# Mutating a nanobody against a phage helix-turn-helix protein

The target is a helix-turn-helix DNA binding domain protein from an unclassified member of the Caudoviricetes, the tailed phages.

Target sequence, possibly one domain of the protein: MSVGRTRTPHRDALEKAVRYAEEAEHCDAAQQYEDRDVRLRFAQVWGTIALASRPTGPEGSGVATPRPRKTITE

Starting nanobody: EVQLVESGGGVVQPGGSLRLSCAASGFTISDYSMYWYRQAAGIERELIASIYDGDRAYYVDSVKGRFTISRDNSENTMYLQMNSLRAEDTGLYYCTAKHRLALLLGNLEPYRYWGQGTLVTVSS

The predicted pose of the binder on its target:
Amino acid sequence: MSVGRTRTPHRDALEKAVRYAEEAEHCDAAQQYEDRDVRLRFAQVWGTIALASRPTGPEGSGVATPRPRKTITE
Amino acid sequence: EVQLVESGGGVVQPGGSLRLSCAASGFTISDYSMYWYRQAAGIERELIASIYDGDRAYYVDSVKGRFTISRDNSENTMYLQMNSLRAEDTGLYYCTAKHRLALLLGNLEPYRYWGQGTLVTVSS
Repeated sequence: MSVGRTRTPHRDALEKAVRYAEEAEHCDAAQQYEDRDVRLRFAQVWGTIALASRPTGPEGSGVATPRPRKTITE
Repeated sequence: EVQLVESGGGVVQPGGSLRLSCAASGFTISDYSMYWYRQAAGIERELIASIYDGDRAYYVDSVKGRFTISRDNSENTMYLQMNSLRAEDTGLYYCTAKHRLALLLGNLEPYRYWGQGTLVTVSS
């Protein structure tokens, strides 16, 4: 619980990308090359999603942002 | 400076147990995927276990049920508990680490760090 990781679209996509890449290494070790290649493609897709969903500006840390008084939205 | 130092290898009889350690310095192991490889004489290194995404573990079929990979982030150390050892487990055991984001870079950069290896000999 107190691992300190807040779930965000960026972090979720990154974890999927890494998981698929790890599974591809496992498939490679088992000589399952078609399964490896599929997982490498999924890792690239999720990696692209993670890069595209990186926060910019004040929320770039990926942690939950306190709700300020709404001076920013106006 | 990055270092990985394996230890815990030795000579055991078939059916015996050993616990290998991989002490890391220069980086925080919780940010990395970490692996155990072994190399028998005349054979390429083979992946045998990995620990990733916090608690997830993978084992190749030949060690599944006999080996357990784990890590202790407070000691920055990964372990491999090897039970029911067989003669075919003899070899030089390496740990390695790859930053989880480097997995997304594909084949352009070899970010994997390697230790020097620790020798396991299973013989009667």

The site is helical, running from target Leu14 to Ala30 and taking in Leu40, Ala43, Gln44 and Gly47. Numbering is sequential along each chain, with no antibody scheme.

In each round, a script mutates the parent sequence, meaning the best nanobody so far. All structures and changes in binding are computed, with nothing measured at the bench.

## Round 1: Asp53→Trp + Tyr58→His

Both mutations fall in CDR2, the second binding loop. The starting nanobody cannot be placed reliably on the target, so its contacts are unknown. The variant ranks worse, and its equally uncertain placement offers no explanation.

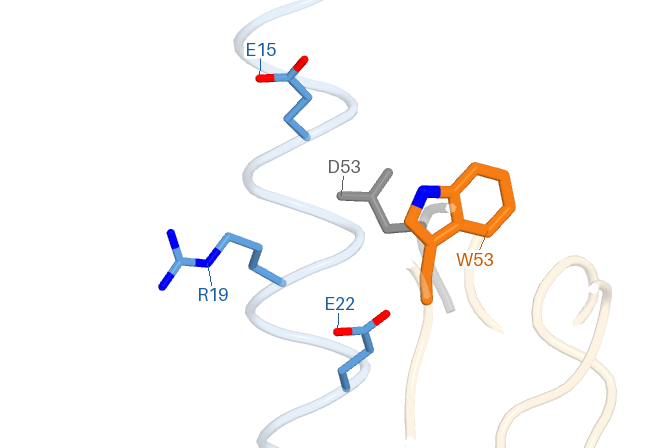
Asp53→Trp, with the old side chain gray, the new one orange, and target Glu15, Arg19 and Glu22 blue. Only one of the repeated predictions is pictured each time, with dashes for its possible hydrogen bonds; the text counts only contacts that most of the models share.

## Round 2: Tyr35→Asn + Ser50→Tyr

CDR1 loses an aromatic ring and CDR2 gains one, again with no known contacts to go on. This pair also ranks worse. No dependable pose emerges to show why.

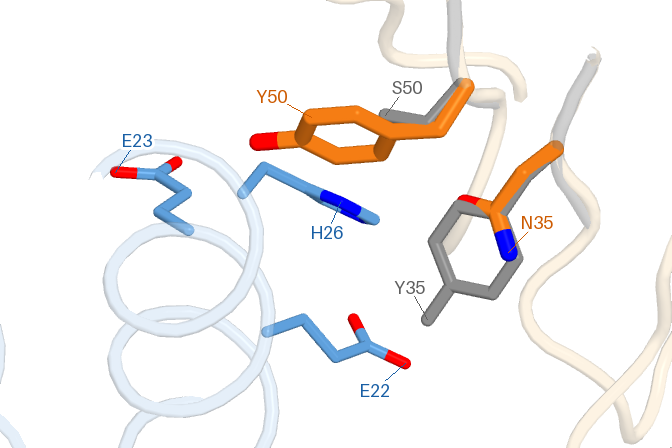
Ser50→Tyr + Tyr35→Asn near target Glu22, Glu23 and His26, with the parent overlaid on the new pose.

## Round 3: Tyr52→Phe + Leu103→Phe

Phenylalanine replaces one residue in CDR2 and one in CDR3, neither with an established partner. The result ranks better and becomes the parent sequence.

A credible pose appears, with Phe52 against target Glu22 and His26, and Phe103 on target Val18 and Ala21. Both rings plausibly add useful packing, though their shares cannot be separated here.

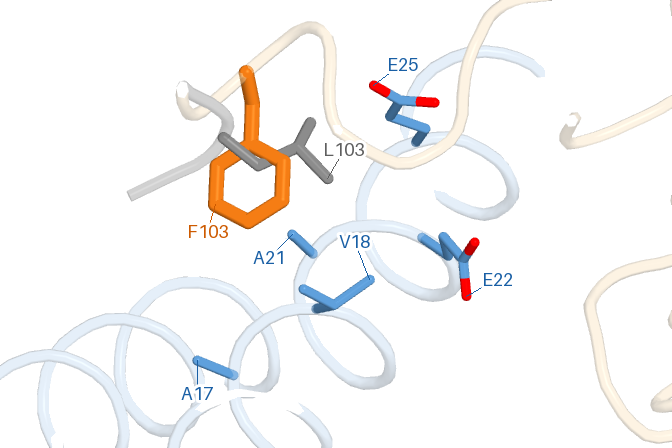
Leu103→Phe near target Val18 and Ala21.

## Round 4: Lys98→His + Phe103→Arg

In CDR3, Lys98 forms a salt bridge with target Glu25, while Phe103 covers target Val18 and Ala21. Replacing them ranks worse.

His98 hydrogen-bonds to target Glu25 and Arg103 forms a salt bridge with it, but the pose shifts and nanobody Arg100 loses its bridge to target Glu15. The new pairing probably fails to repay the lost nonpolar contact.

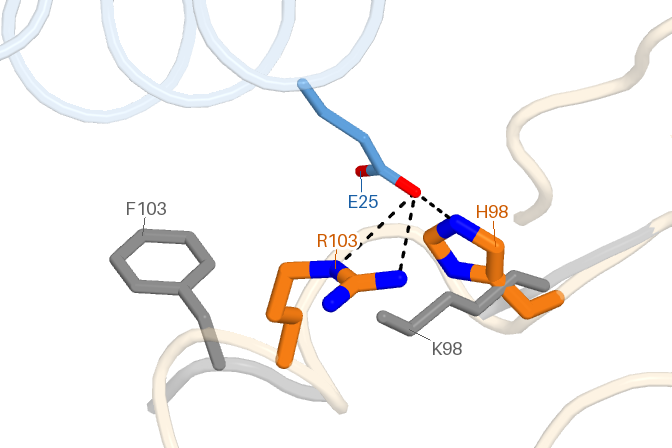
Phe103→Arg + Lys98→His beside target Glu25, with the parent overlaid on the new pose.

## Round 5: Phe52→Leu + Asp53→Ser + Gly54→Asp + Pro110→Lys

Phe52 touches target Glu22 and His26, and Asp53 sits near the likewise negative target Glu15. Gly54 and CDR3's Pro110 have no steady partners. The combination ranks better, and all four mutations carry forward.

In a shifted pose, Leu52 meets target Glu22 and Glu23, and Ser53 hydrogen-bonds to that Glu22 through both backbone and side chain. Asp54 pairs with target Arg19, despite lying near Glu22, and Lys110 stays free. Nanobody Phe103 now reaches target Leu40 and Ala43. Trading repulsion for hydrogen bonds may help, but no mutation is isolated.

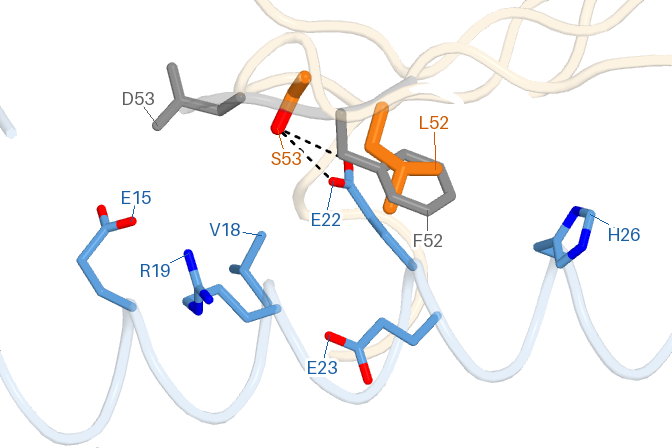
Phe52→Leu + Asp53→Ser among target Glu15, Arg19, Glu22, Glu23 and His26.

## Round 6: Leu52→Phe + Asp54→Ser + Lys98→Arg + Phe103→Leu

Leu52 lies on target Glu22 and Glu23, Asp54 and Lys98 pair with target Arg19 and Glu25, and Phe103 rests on target Ala21, Leu40, Ala43 and Gln44. This set ranks worse.

Phe52 adds target His26 and Arg98 adds target Asp28. However, Ser54 gives up the salt bridge, and Leu103 slides toward target Ala24, Glu25 and Asp28. The losses may outweigh the gains.

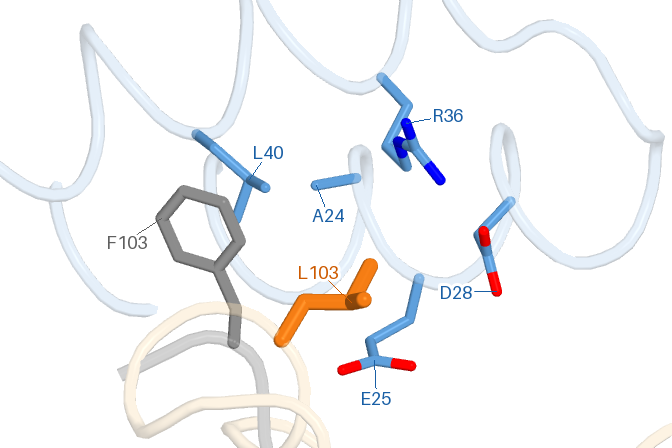
Phe103→Leu near target Ala24, Glu25, Asp28, Arg36 and Leu40, with the parent overlaid on the new pose.

## Round 7: Leu52→Val

The leucine spanning target Glu22 and Glu23 gives way to a shorter side chain. Valine ranks worse. It reaches only Glu22, and as the pose moves, nanobody Arg56 and Phe103 each lose some packing. Position 52 seems to need more reach.

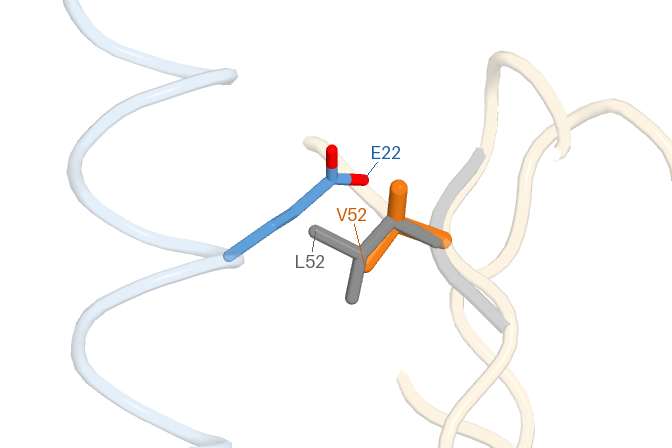
Leu52→Val beside target Glu22, with the parent overlaid on the new pose.

## Round 8: Ser53→Lys

Ser53 makes two hydrogen bonds to target Glu22. With lysine there, the design ranks far worse and can no longer be placed reliably. A positive charge might seem suited to the nearby glutamates, but the long side chain probably lacks room.

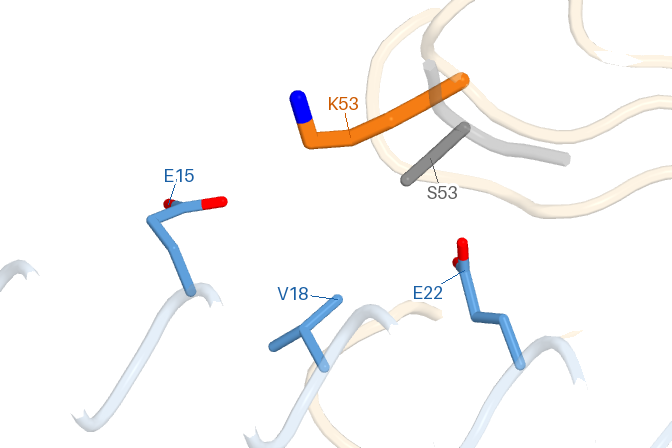
Ser53→Lys laid onto the parent's pose, near target Glu15, Val18 and Glu22.

## Round 9: Ser33→Asn + Asp54→Lys + Tyr58→Arg + Arg100→Asn

Spread over all three loops, these residues contact target Glu22, Arg19, His26 and Val18, respectively. The variant ranks far worse, with no trustworthy pose. Lys54 could repel target Arg19, although any of the four might be responsible.

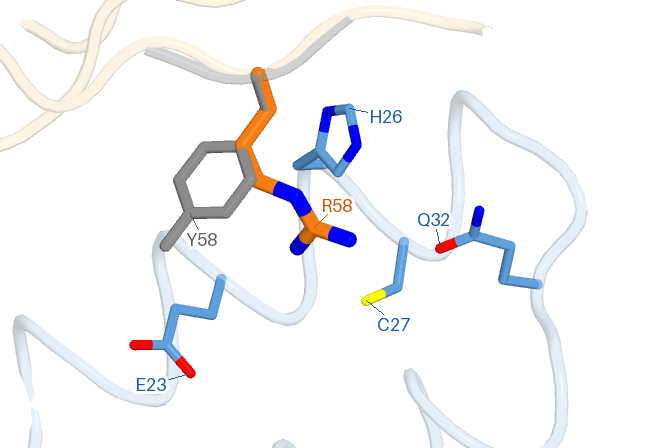
Tyr58→Arg laid onto the parent's pose, near target Glu23 and His26.

## Round 10: Ser53→Ile + Arg56→Lys + Phe103→Lys + Arg112→Met

Ser53 bonds to target Glu22, Arg56 and Arg112 pair with target Glu23 and Glu25, and Phe103 covers the patch around target Leu40. Together the mutations rank far worse, and the placement becomes uncertain. Possible causes include lost polar bonds and a charge on a largely nonpolar surface.

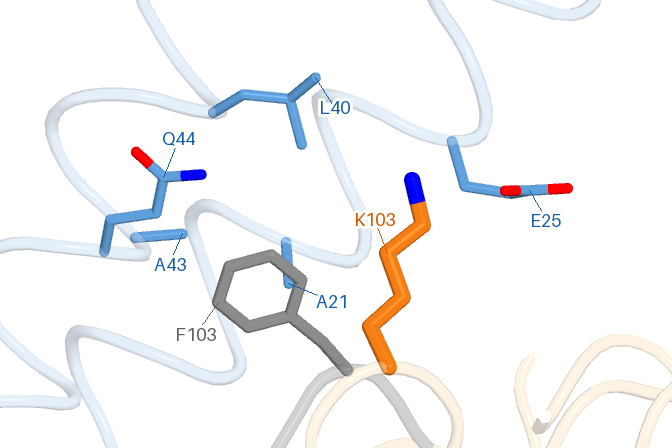
Phe103→Lys laid onto the parent's pose, near target Ala21, Leu40, Ala43 and Gln44.

## Round 11: Leu52→Phe

Leu52, against target Glu22 and Glu23, now changes to phenylalanine alone. This ranks better and gives the new parent sequence.

The ring keeps both contacts and adds target His26. As the pose adjusts, framework Leu47 also meets that histidine, and nanobody Tyr58 settles against target Glu23. The broader side chain likely fills this surface better, a benefit apparently masked by companion mutations in rounds 5 and 6.

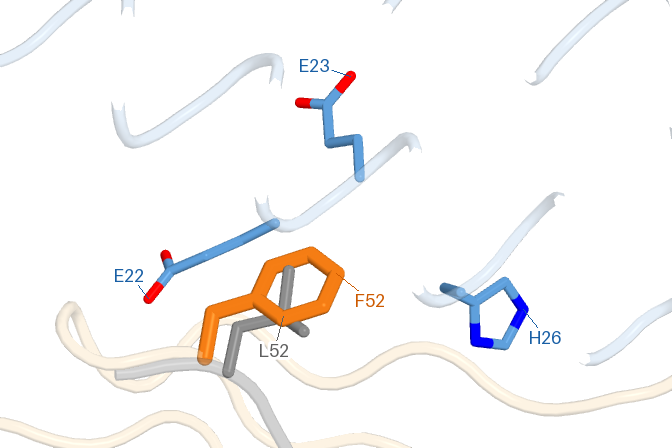
Leu52→Phe against target Glu22, Glu23 and His26.

## Round 12: Lys98→Tyr + Leu104→Ile

Lys98 pairs with target Glu25, and Leu104 leans on target Leu14 and Ala17. The double mutant ranks worse. Tyr98 finds no lasting partner and Ile104 only grazes the target, so either the missing salt bridge or looser packing could explain it.

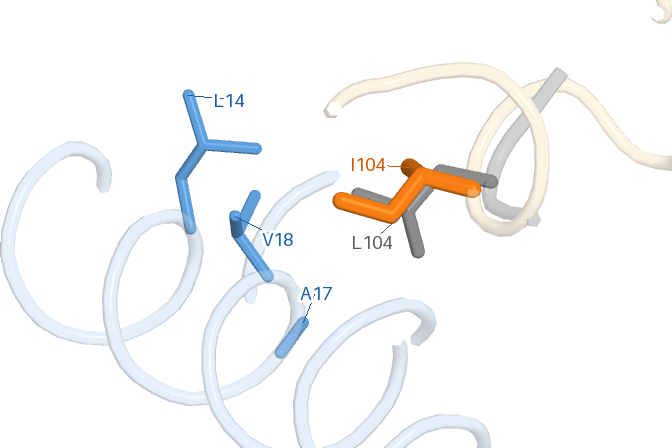
Leu104→Ile near target Leu14, Ala17 and Val18, with the parent overlaid on the new pose.

## Round 13: Phe52→His + Arg100→Trp + Leu101→Arg + Tyr111→Met

Phe52 spans target Glu22, Glu23 and His26, and Arg100 pairs with target Glu15. Leu101 brushes target Leu14 and Val18, while Tyr111 has no steady contact. The design ranks far worse and lacks a reliable pose. Making the ring at 52 polar while removing a salt bridge may be too much, but the blame cannot be divided.

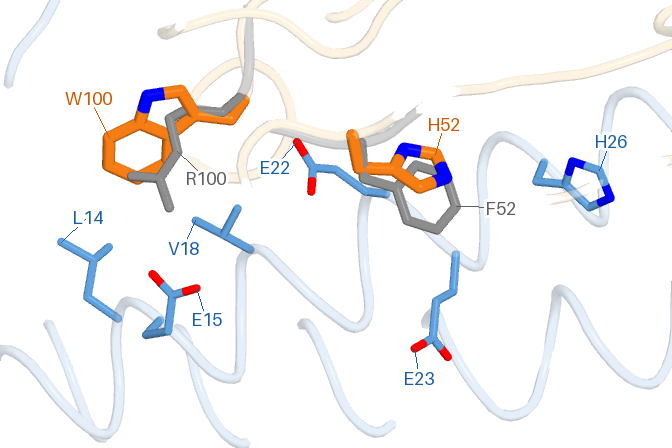
Arg100→Trp + Phe52→His laid onto the parent's pose, near target Glu15, Val18, Glu22 and His26.

## Round 14: Phe52→His + Ser53→Ile + Tyr58→Met + Tyr59→Leu

Between them, Phe52, Ser53 and Tyr58 hold target Glu22, Glu23 and His26, and Tyr59 skims that histidine. Rewriting this much of CDR2 ranks far worse. The new contacts are uncertain, though packing and hydrogen bonding probably both suffer.

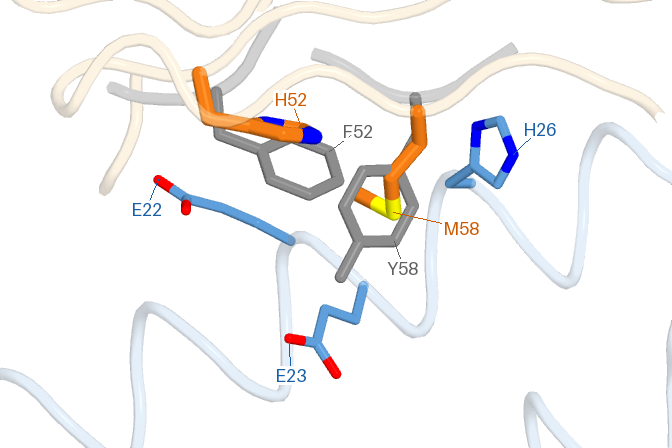
Phe52→His + Tyr58→Met near target Glu22, Glu23 and His26.

## Round 15: Phe52→Tyr

One hydroxyl is added to the ring lying on target Glu22, Glu23 and His26. The variant ranks far worse.

Tyr52 hydrogen-bonds to target Glu25 and His26, but in a different pose and without touching Glu23. The hydroxyl probably does not fit the parent's arrangement. Extra hydrogen bonds need not improve predicted binding.

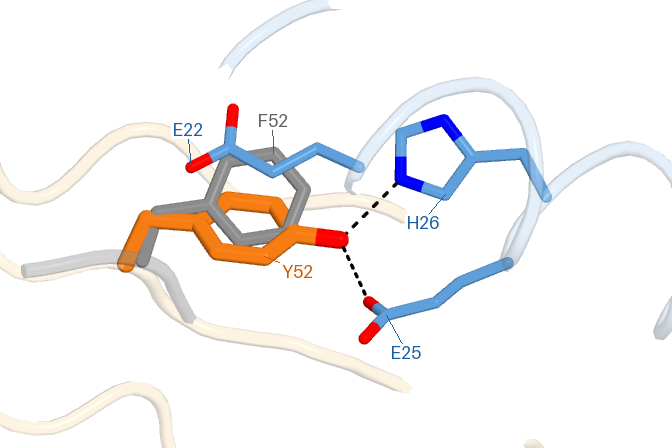
Phe52→Tyr near target Glu22, Glu25 and His26, with the parent overlaid on the new pose.

## Round 16: Ser53→Gly

This removes the side chain that bonds to target Glu22. Glycine ranks worse. The backbone hydrogen bond survives, and nanobody Ser33 and Arg56 gain polar contacts with that glutamate, while Arg100 comes close to the likewise positive target Arg19. Serine's hydroxyl appears to matter, beyond its small size.

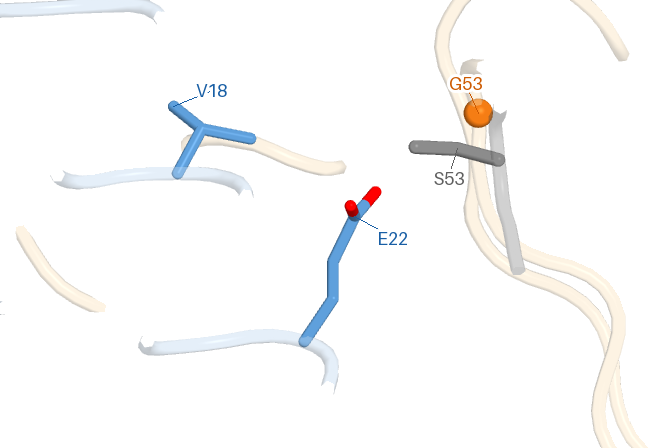
Ser53→Gly beside target Val18 and Glu22.

## Round 17: Arg56→Tyr + Phe103→Ile

Arg56 pairs with target Glu23 and lies along target Arg19, while Phe103 covers target Ala21, Leu40, Ala43 and Gln44. The pair of mutations ranks far worse.

Tyr56 scarcely reaches Arg19, and Ile103 keeps only Ala21. Losing a salt bridge together with most of that packing is the likely cost.

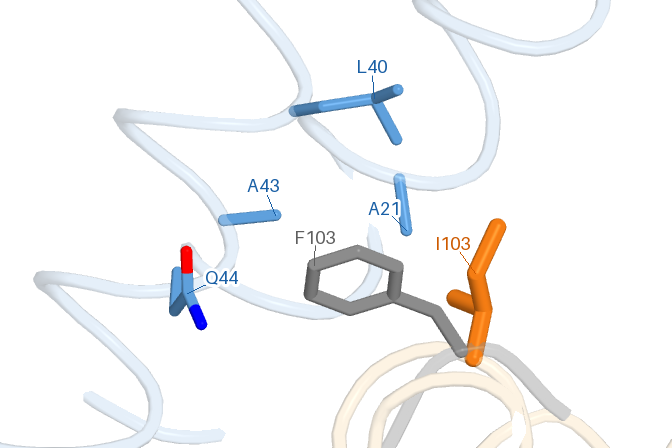
Phe103→Ile near target Ala21, Leu40, Ala43 and Gln44.

## Round 18: Ser53→Asp

The serine bonded to target Glu22 reverts to the starting aspartate. This ranks far worse, leaving no convincing pose. Repulsion from target Glu15 and Glu22 is a likely cause, which suggests that Ser53 contributed to the gain in round 5.

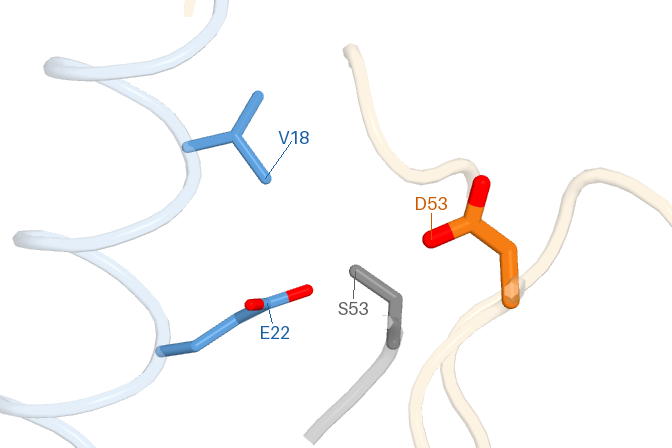
Ser53→Asp beside target Val18 and Glu22.

## The resulting design

The best design comes from round 11. It carries Tyr52→Phe + Asp53→Ser + Gly54→Asp + Leu103→Phe + Pro110→Lys and ranks far better than the start, with moderate confidence in its predicted interface.

Final sequence: EVQLVESGGGVVQPGGSLRLSCAASGFTISDYSMYWYRQAAGIERELIASIFSDDRAYYVDSVKGRFTISRDNSENTMYLQMNSLRAEDTGLYYCTAKHRLAFLLGNLEKYRYWGQGTLVTVSS

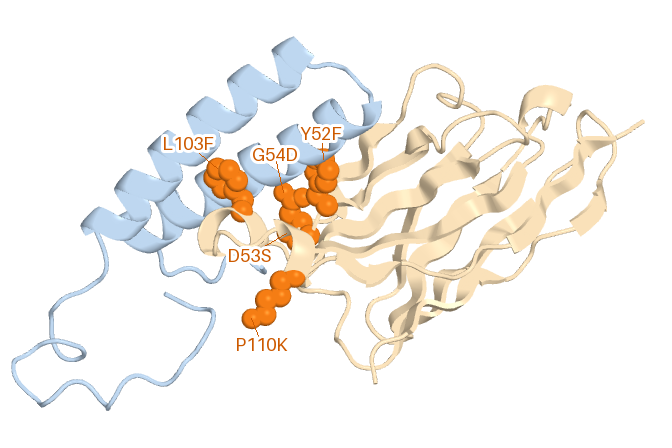
The final complex, with the target pale blue, the nanobody pale orange and its mutated side chains as orange spheres.

## What this target wants

The clearest preferences, supported by single mutations, lie in CDR2. At nanobody position 52, the predictions favor phenylalanine across target Glu22, Glu23 and His26, over leucine, valine or tyrosine. At 53, they favor a small, neutral hydrogen-bond donor for target Glu22: serine beats glycine, and beats lysine and aspartate by far.

Evidence elsewhere comes from combined mutations and is less certain. It favors nanobody Phe103 on the patch around target Ala21 and Leu40, Leu104 on target Leu14 and Ala17, and Tyr58 on target Glu23 and His26. Complementary charges surround them: nanobody Asp54 with target Arg19, Arg56 with target Glu23, Arg100 with target Glu15, and Lys98 and Arg112 with target Glu25. Lys110 has no demonstrated role.

The predictions argue against giving up those salt bridges, replacing the ring at 103 with something smaller or charged, adding a hydroxyl to the ring at 52, or placing a charge of either sign at 53.